Researcher: The target is a stress-response A/B barrel domain-containing protein from Myxococcia: MIERIVLFKLKEEHCNDAARAEFAERTRNDLGALKGVRSVSVGVPADEASEASWDISIVVRFDSMDDVRRYISDPEHRAYVDGYAAPRIEVRKAWNFEV

The starting binder is a nanobody, numbered sequentially rather than by an antibody scheme: QVQLQESGGGLVQAGGSLRLSCVASGRDLSDANWVWFRQAPGKERKFVAAITPTGTNYAESVKGRFTISRDNAKNTVHLQMNSLKPEDTAVYYCHSFDRAEKEDYWGKGTQVTVSS

Predicted structure:
Amino acid sequence: MIERIVLFKLKEEHCNDAARAEFAERTRNDLGALKGVRSVSVGVPADEASEASWDISIVVRFDSMDDVRRYISDPEHRAYVDGYAAPRIEVRKAWNFEV
Amino acid sequence: QVQLQESGGGLVQAGGSLRLSCVASGRDLSDANWVWFRQAPGKERKFVAAITPTGTNYAESVKGRFTISRDNAKNTVHLQMNSLKPEDTAVYYCHSFDRAEKEDYWGKGTQVTVSS
């Protein structure tokens, strides 16, 4: 089992509760349907201190690193990243963990 | 057997317009995700535009110039390309993802050439 964790800092014009909620809902819908995705969880900051750090958290689970590699290059994942996420984000960090 | 067929490509001068179509056969794809990609010679295939049940997305390089739309009655997706530039020259591929079956399909592509 692989757990992929992604954190986004959004561009300033999107750093508000409504924009974060919209981003999170779109991300759940777009990524949750993809091949190899066992589960997706998308969070928004729970307090002001967390808002100062990151705007969006994404946790995606896969059976293996092979599934992660296929997901990263999946045309649907590219459409989400290039069409929706990238224009709205300032910083992205991502990790893959064995769990 | 599902097949996607692109049409509407061709040669056009810079500043001109083209309308691409992608028709699906073999399955009703009205609830699918539809994506246009393009590939210039010697380069990686790049995202252009998508239409899904939740909305539309565009690459920054085409935003404001291209419009994706669908006609579910005809199992067809369109890409209206306005204000074309030489850098839009590529083979344009239609891709569809059936969310229920988790199956994806590719068209064979249509050439778009924009002359300066």

Modeller: None of these binders has been made or tested, so every structure and binding effect is a prediction.

Researcher: The first step changes the binder's phenylalanine 97 to glutamate, in CDR3. Should that be considered a gain-of-binding variant?

Modeller: No, it is predicted to lose a great deal of binding. Phe97 rests against the target's Lys35 and Glu76, whereas the variant has no reliable placement. Losing the ring and bringing a negative charge near Glu76 probably both hurt.

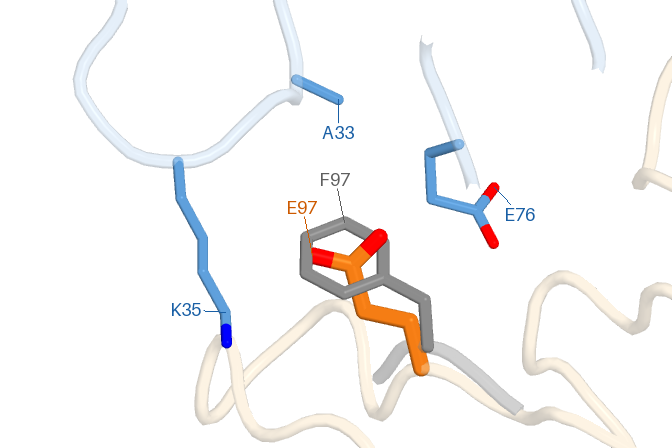
Phenylalanine 97 to glutamate, overlaid on the earlier pose, with the old side chain gray, the new one orange and target Ala33, Lys35 and Glu76 blue. Each close-up shows one of several predicted models, with close polar atoms joined by dashes; the text counts only contacts that most of the models share.

Researcher: I only have budget for variants that improve binding. Does arginine 99 to histidine, also in CDR3, qualify?

Modeller: It doesn't; predicted binding falls sharply. Arg99 hydrogen-bonds to the backbone of target Asn29, and with histidine the binding arrangement becomes uncertain. Histidine may be too short to make that bond.

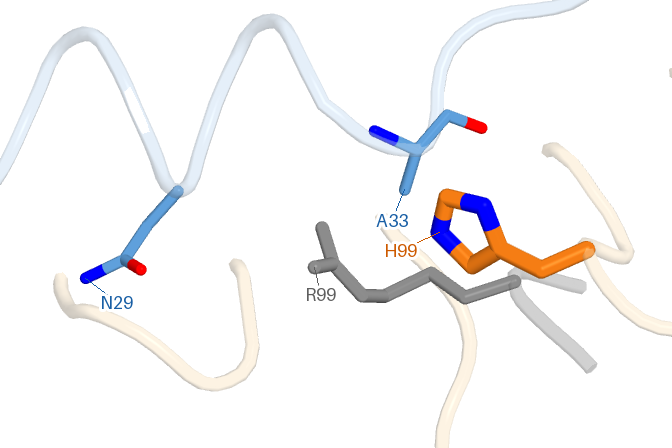
Arginine 99 to histidine, beside target Asn29 and Ala33.

Researcher: After arginine 99 to aspartate, does the binder attach better than before?

Modeller: No, it is expected to attach far less well. No dependable complex emerges. Aspartate is short and cannot donate a hydrogen bond to the backbone of target Asn29, so both replacements suggest a need for arginine's reach, and perhaps its charge.

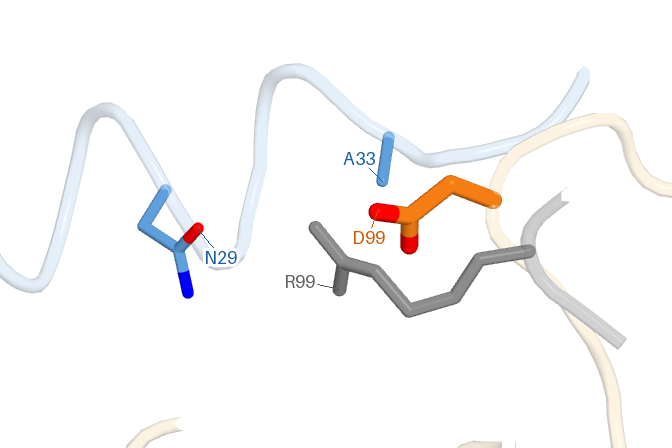
Arginine 99 to aspartate, overlaid on the earlier pose near target Asn29 and Ala33.

Researcher: Compare asparagine 33 to tyrosine, in CDR1, with the running best. Which binds more tightly?

Modeller: The running best does, in the prediction. Its Asn33 touches and hydrogen-bonds to target Glu76. Tyrosine loses that bond, though it lies against target Leu34 and Glu76 and bonds to the Asn29 backbone. Binder Thr54, Thr56 and Lys102 gain hydrogen bonds too, but binder His95 stops packing against Glu76. The fit around that glutamate seems to matter more than the added bonds.

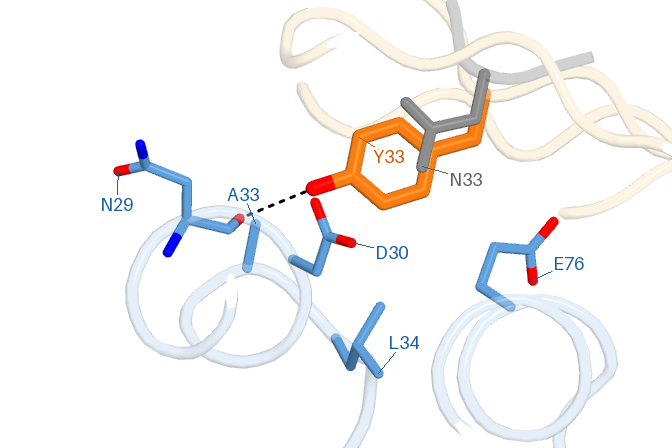
Asparagine 33 to tyrosine, among target Asn29, Leu34 and Glu76.

Researcher: Is asparagine 33 to proline a gain-of-binding variant?

Modeller: No, the computed loss is large, and the binder finds no convincing position. Proline cannot replace asparagine's hydrogen bond to target Glu76, and its constrained backbone may also distort CDR1.

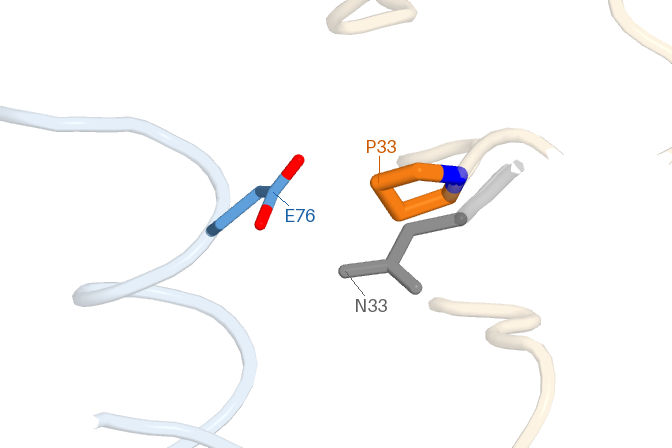
Asparagine 33 to proline, beside target Glu76.

Researcher: Does asparagine 57 to tyrosine, in CDR2, qualify for my budget?

Modeller: It doesn't; modelled binding goes down. Asn57 hydrogen-bonds to target Arg26 and sits against Gly83 and Tyr84. Tyrosine keeps all of that and adds packing against Arg26, so the contacts don't explain the loss.

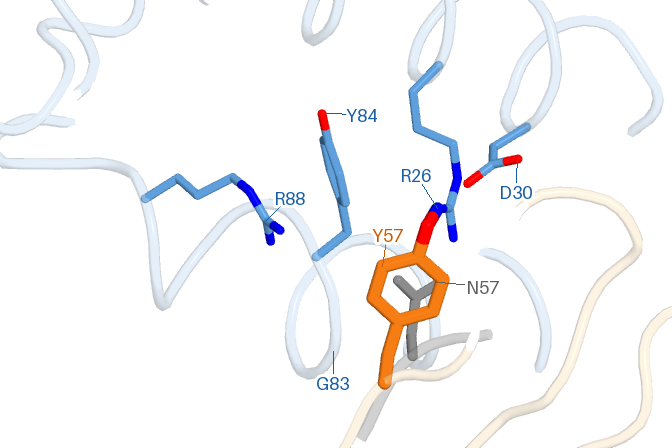
Asparagine 57 to tyrosine, near target Arg26, Gly83 and Tyr84.

Researcher: Does the binder attach better after threonine 54 to tyrosine, in CDR2?

Modeller: Yes, it is predicted to attach better, and this becomes the running best. Thr54 leans on target Asn29, while the larger ring reaches Arg26 on the same helix as well. Binder Lys102 also gains a hydrogen bond to the backbone of target Ala33. Broader coverage of the helix plausibly helps.

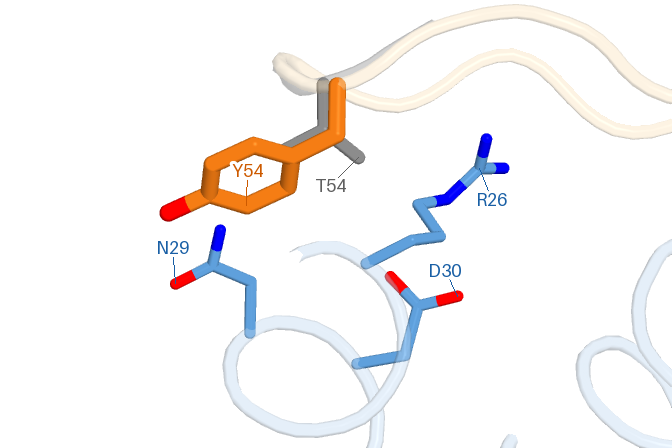
Threonine 54 to tyrosine, beside target Arg26, Asn29 and Asp30.

Researcher: The next step combines asparagine 33 to glycine, glycine 55 to asparagine, asparagine 57 to threonine and arginine 99 to glutamine. Which binds more tightly, this or the running best?

Modeller: The running best, by a wide predicted margin. The variant cannot be placed with confidence. It replaces the side chains that bond to target Glu76 and Asn29 and cover Gly83 and Tyr84, along with a glycine that only grazes target Arg26. Earlier steps make binder positions 33 and 99 suspects, but nothing here separates the changes.

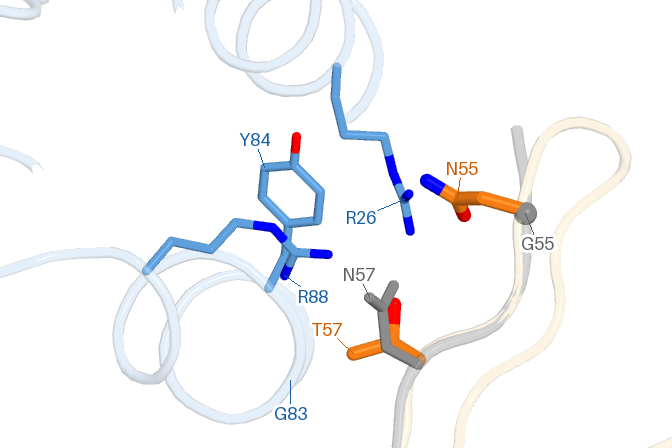
Asparagine 57 to threonine and glycine 55 to asparagine, overlaid on the earlier pose near target Arg26, Gly83 and Tyr84.

Researcher: Take asparagine 33 to arginine, tyrosine 54 to glutamine, phenylalanine 97 to tryptophan and aspartate 104 to serine. Is that a gain of binding?

Modeller: No, it is a heavy predicted loss, with no trustworthy structure. In the running best, these positions hydrogen-bond to target Glu76, cover Arg26, Asn29 and the stretch from Ala33 to Lys35, and form a salt bridge with Lys35. Arginine and tryptophan might crowd the area around Glu76, though no single change can be blamed.

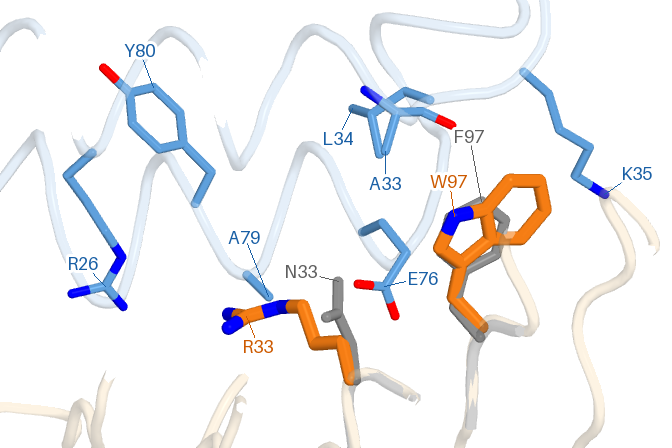
Phenylalanine 97 to tryptophan and asparagine 33 to arginine, overlaid on the earlier pose near target Leu34, Lys35 and Glu76.

Researcher: Does phenylalanine 97 to histidine earn a place in the budget?

Modeller: It doesn't; expected binding drops steeply. Phe97 now lies against target Ala33, Leu34, Lys35 and Glu76, and histidine leaves the complex poorly defined. A smaller, more polar ring is probably a poor substitute on that surface.

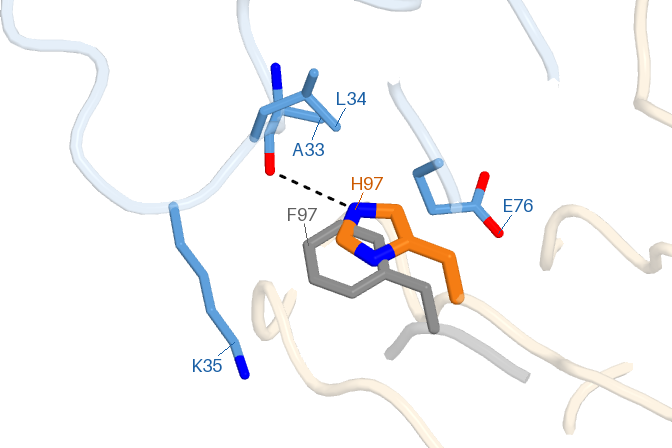
Phenylalanine 97 to histidine, beside target Ala33, Leu34, Lys35 and Glu76.

Researcher: Does the binder attach better with aspartate 31 to asparagine, asparagine 57 to aspartate, phenylalanine 97 to tyrosine and aspartate 104 to serine?

Modeller: Yes, it is modelled to attach better, and all four changes enter the running best. Asp57 forms a salt bridge with target Arg26 while keeping asparagine's contact with Gly83 and Tyr84. Tyr97 still rests on target Lys35 and Glu76, and swaps packing against Ala33 and Leu34 for a hydrogen bond to the Ala33 backbone, a bond that binder Lys102 loses. Ser104 hydrogen-bonds to target Lys35 in place of the salt bridge, and binder position 31 has no lasting contact either way. The new charge pair and the tyrosine hydroxyl are plausible contributors, but neither is isolated.

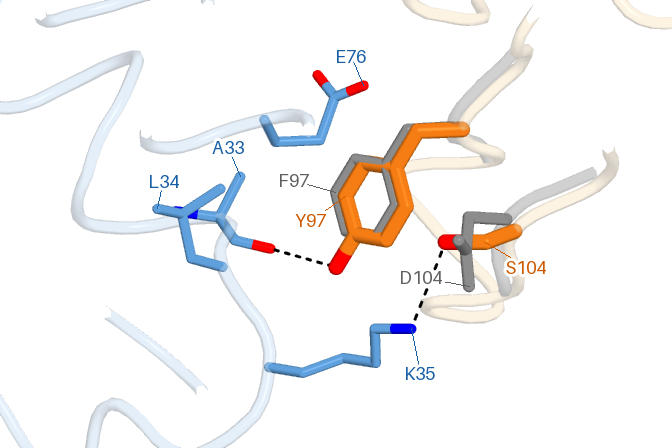
Phenylalanine 97 to tyrosine and aspartate 104 to serine, near target Ala33, Lys35 and Glu76.

Researcher: Compare aspartate 28 to threonine, in CDR1, with the running best. Which binds more tightly?

Modeller: The threonine variant is predicted to, so it is carried forward. Neither side chain makes steady contact with the target. However, binder Tyr97 now settles against target Ala33 and Leu34 and adds a hydrogen bond to the Lys35 backbone. The effect looks indirect, perhaps through loop shape or overall charge.

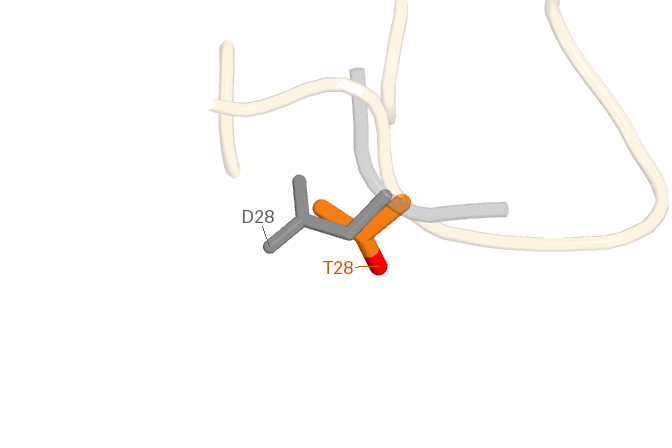
Aspartate 28 to threonine, with no target residue close enough to draw.

Researcher: Should valine 35 to alanine, tyrosine 54 to asparagine, aspartate 57 to asparagine and lysine 102 to asparagine together count as a gain of binding?

Modeller: No, predicted binding is much weaker, and the binder's position is unresolved. The changes shrink the side chains touching target Ala79 and Asn29 and remove the charge paired with Arg26. Those losses may add up, whereas binder Lys102 only brushes the target to begin with.

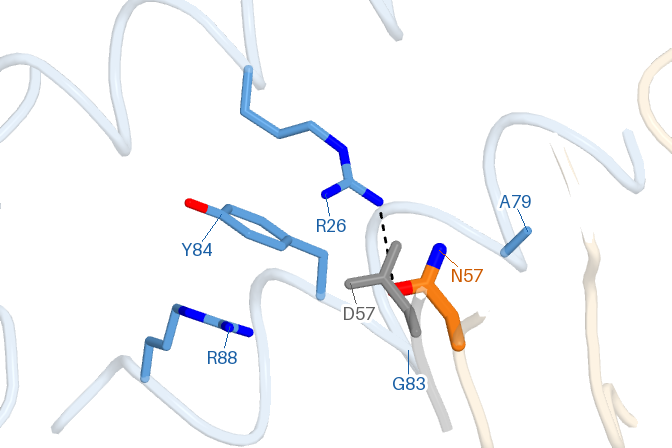
Aspartate 57 to asparagine, near target Arg26, Gly83 and Tyr84.

Researcher: Would my budget cover tyrosine 54 to arginine, tyrosine 97 to phenylalanine, glutamate 103 to aspartate and serine 104 to lysine?

Modeller: It wouldn't; computed binding goes far down. Arg54 trades packing against target Asn29 for a salt bridge with Asp30, but sits near the like-charged Arg26. Lys104 pairs with target Asp74 instead of bonding to Lys35. Phe97 loses the backbone hydrogen bonds and some packing, Asp103 loses a faint contact with target Lys35, and binder Asn33 and His95 stop packing against target Glu76. New salt bridges apparently cannot offset all that.

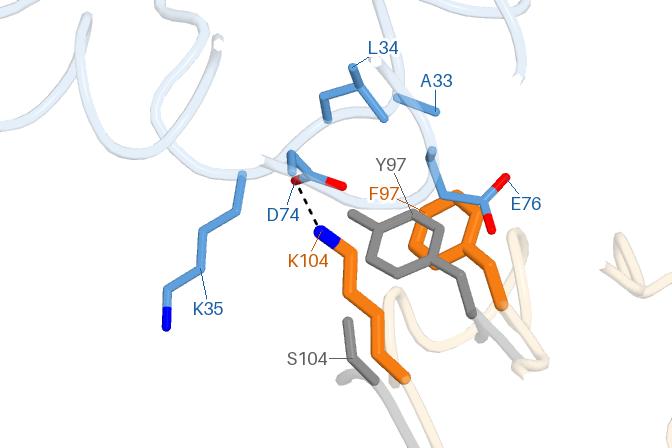
Tyrosine 97 to phenylalanine and serine 104 to lysine, near target Lys35, Asp74 and Glu76.

Researcher: After tyrosine 54 to histidine, aspartate 57 to serine, tyrosine 97 to phenylalanine and glutamate 103 to proline, does the binder attach better?

Modeller: No, it is expected to attach much less well, and no clear binding mode appears. Gone are the charge facing target Arg26 and the hydroxyl suited to the Ala33 and Lys35 backbone. The ring against target Asn29 also shrinks, and proline may bend CDR3. Their separate shares are unknown.

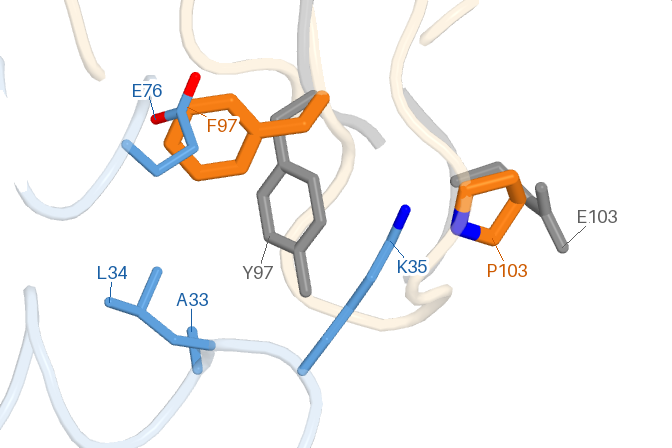
Tyrosine 97 to phenylalanine and glutamate 103 to proline, overlaid on the earlier pose near target Ala33, Lys35 and Glu76.

Researcher: Which binds more tightly, tyrosine 97 to lysine or the running best?

Modeller: The running best, and the predicted gap is large. Lysine keeps contact with target Glu76 but loses tyrosine's whole hold on Ala33, Leu34 and Lys35. Binder Arg99 and Ser104 lose their hydrogen bonds, although Tyr54 gains contacts with target Arg26 and Asn29. A positive charge near the glutamate seems no replacement for the ring.

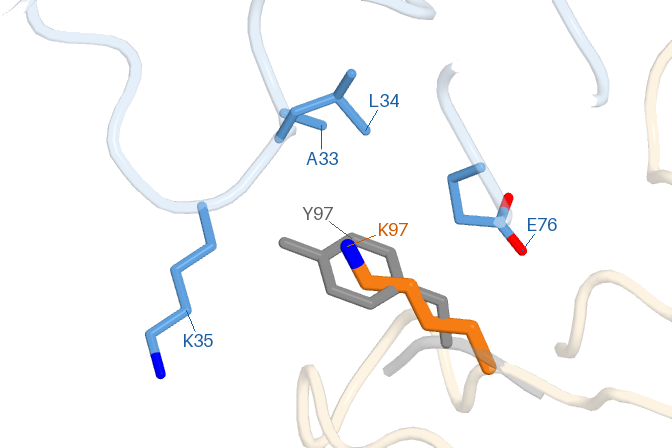
Tyrosine 97 to lysine, beside target Ala33, Leu34, Lys35 and Glu76.

Researcher: Is there a gain of binding from threonine 28 to asparagine, proline 53 to valine, tyrosine 54 to serine and aspartate 57 to tyrosine?

Modeller: No, the modelled loss is severe. Ser54 and Tyr57 both engage target Arg26 and Asp30, but the Arg26 salt bridge and the packing against Asn29 disappear. Binder positions 28 and 53 still make no steady contact. Binder Tyr97 loses exactly the contacts it gained with Thr28, which fits an indirect role for that threonine without proving it.

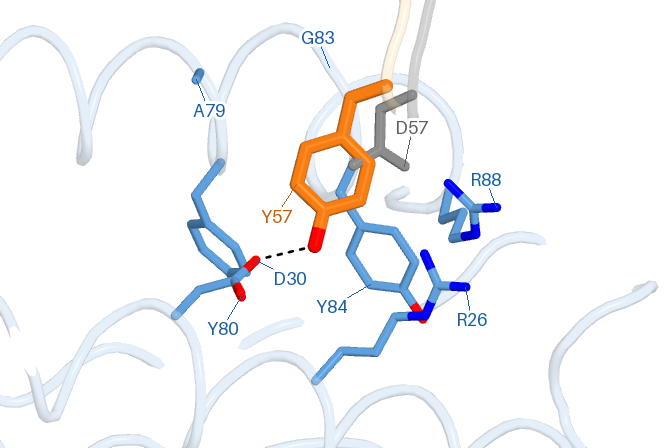
Aspartate 57 to tyrosine, among target Arg26, Asp30, Gly83 and Tyr84.

Researcher: Does tyrosine 54 to threonine, on its own, qualify for the budget?

Modeller: It doesn't; predicted binding goes down. Tyr54 rests against target Asn29, while threonine only skims Arg26 and Asn29. This agrees with the earlier step in the opposite direction and suggests that the ring's reach is useful.

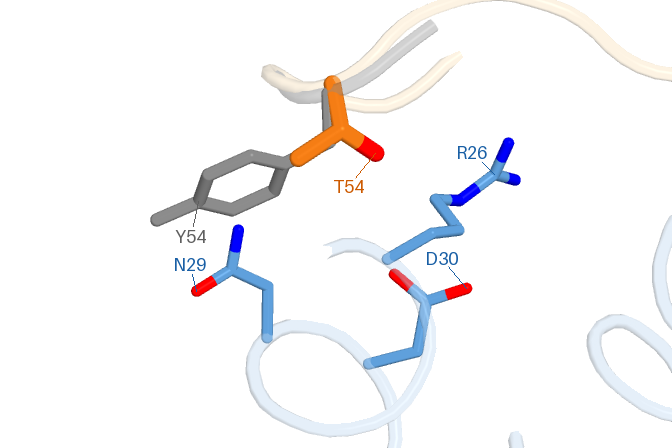
Tyrosine 54 to threonine, beside target Arg26, Asn29 and Asp30.

Researcher: Which design is best overall?

Modeller: The one carrying aspartate 28 to threonine, aspartate 31 to asparagine, threonine 54 to tyrosine, asparagine 57 to aspartate, phenylalanine 97 to tyrosine and aspartate 104 to serine. It is predicted to bind far better than the start, with a confidently modelled interface.

Its sequence is: QVQLQESGGGLVQAGGSLRLSCVASGRTLSNANWVWFRQAPGKERKFVAAITPYGTDYAESVKGRFTISRDNAKNTVHLQMNSLKPEDTAVYYCHSYDRAEKESYWGKGTQVTVSS

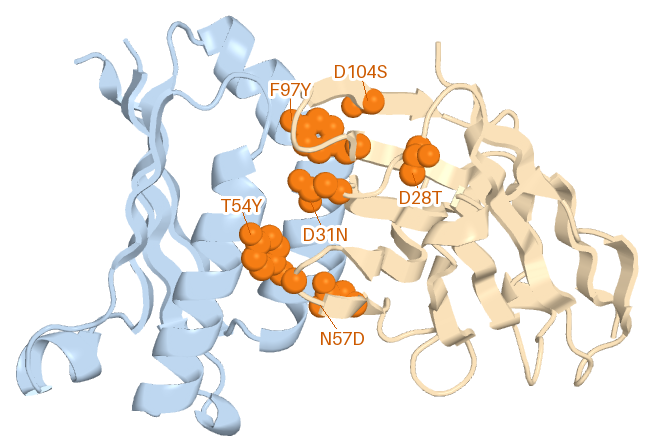
The whole final complex, with the target pale blue, the binder pale orange and side chains that differ from the start as orange spheres.

Researcher: What does this target want from a binder?

Modeller: The predictions favor a six-membered aromatic ring at binder position 97, with tyrosine in the best design packing between target Glu76 and the Ala33 to Lys35 stretch and bonding to its backbone. They favor a compact hydrogen-bond donor, binder Asn33, working alongside His95 at target Glu76, and the long binder Arg99 reaching the backbone of target Asn29. In CDR2, they prefer tyrosine to threonine at position 54. Away from the interface, binder Thr28 does better than aspartate.

Binder Asp57 opposite target Arg26 and binder Ser104 opposite target Lys35 belong to the favored design, though their benefit is seen only in combination. The binder's Val35, Phe37, Phe47 and Trp106 supply nonpolar packing along the target helix from Pro75 to Gly83, but none is varied alone.

The predictions argue against glutamate, lysine or histidine at binder position 97, histidine or aspartate at 99, proline or tyrosine at 33, and tyrosine at 57. They also disfavor gaining hydrogen bonds or salt bridges elsewhere at the cost of the fit around target Glu76 and Lys35.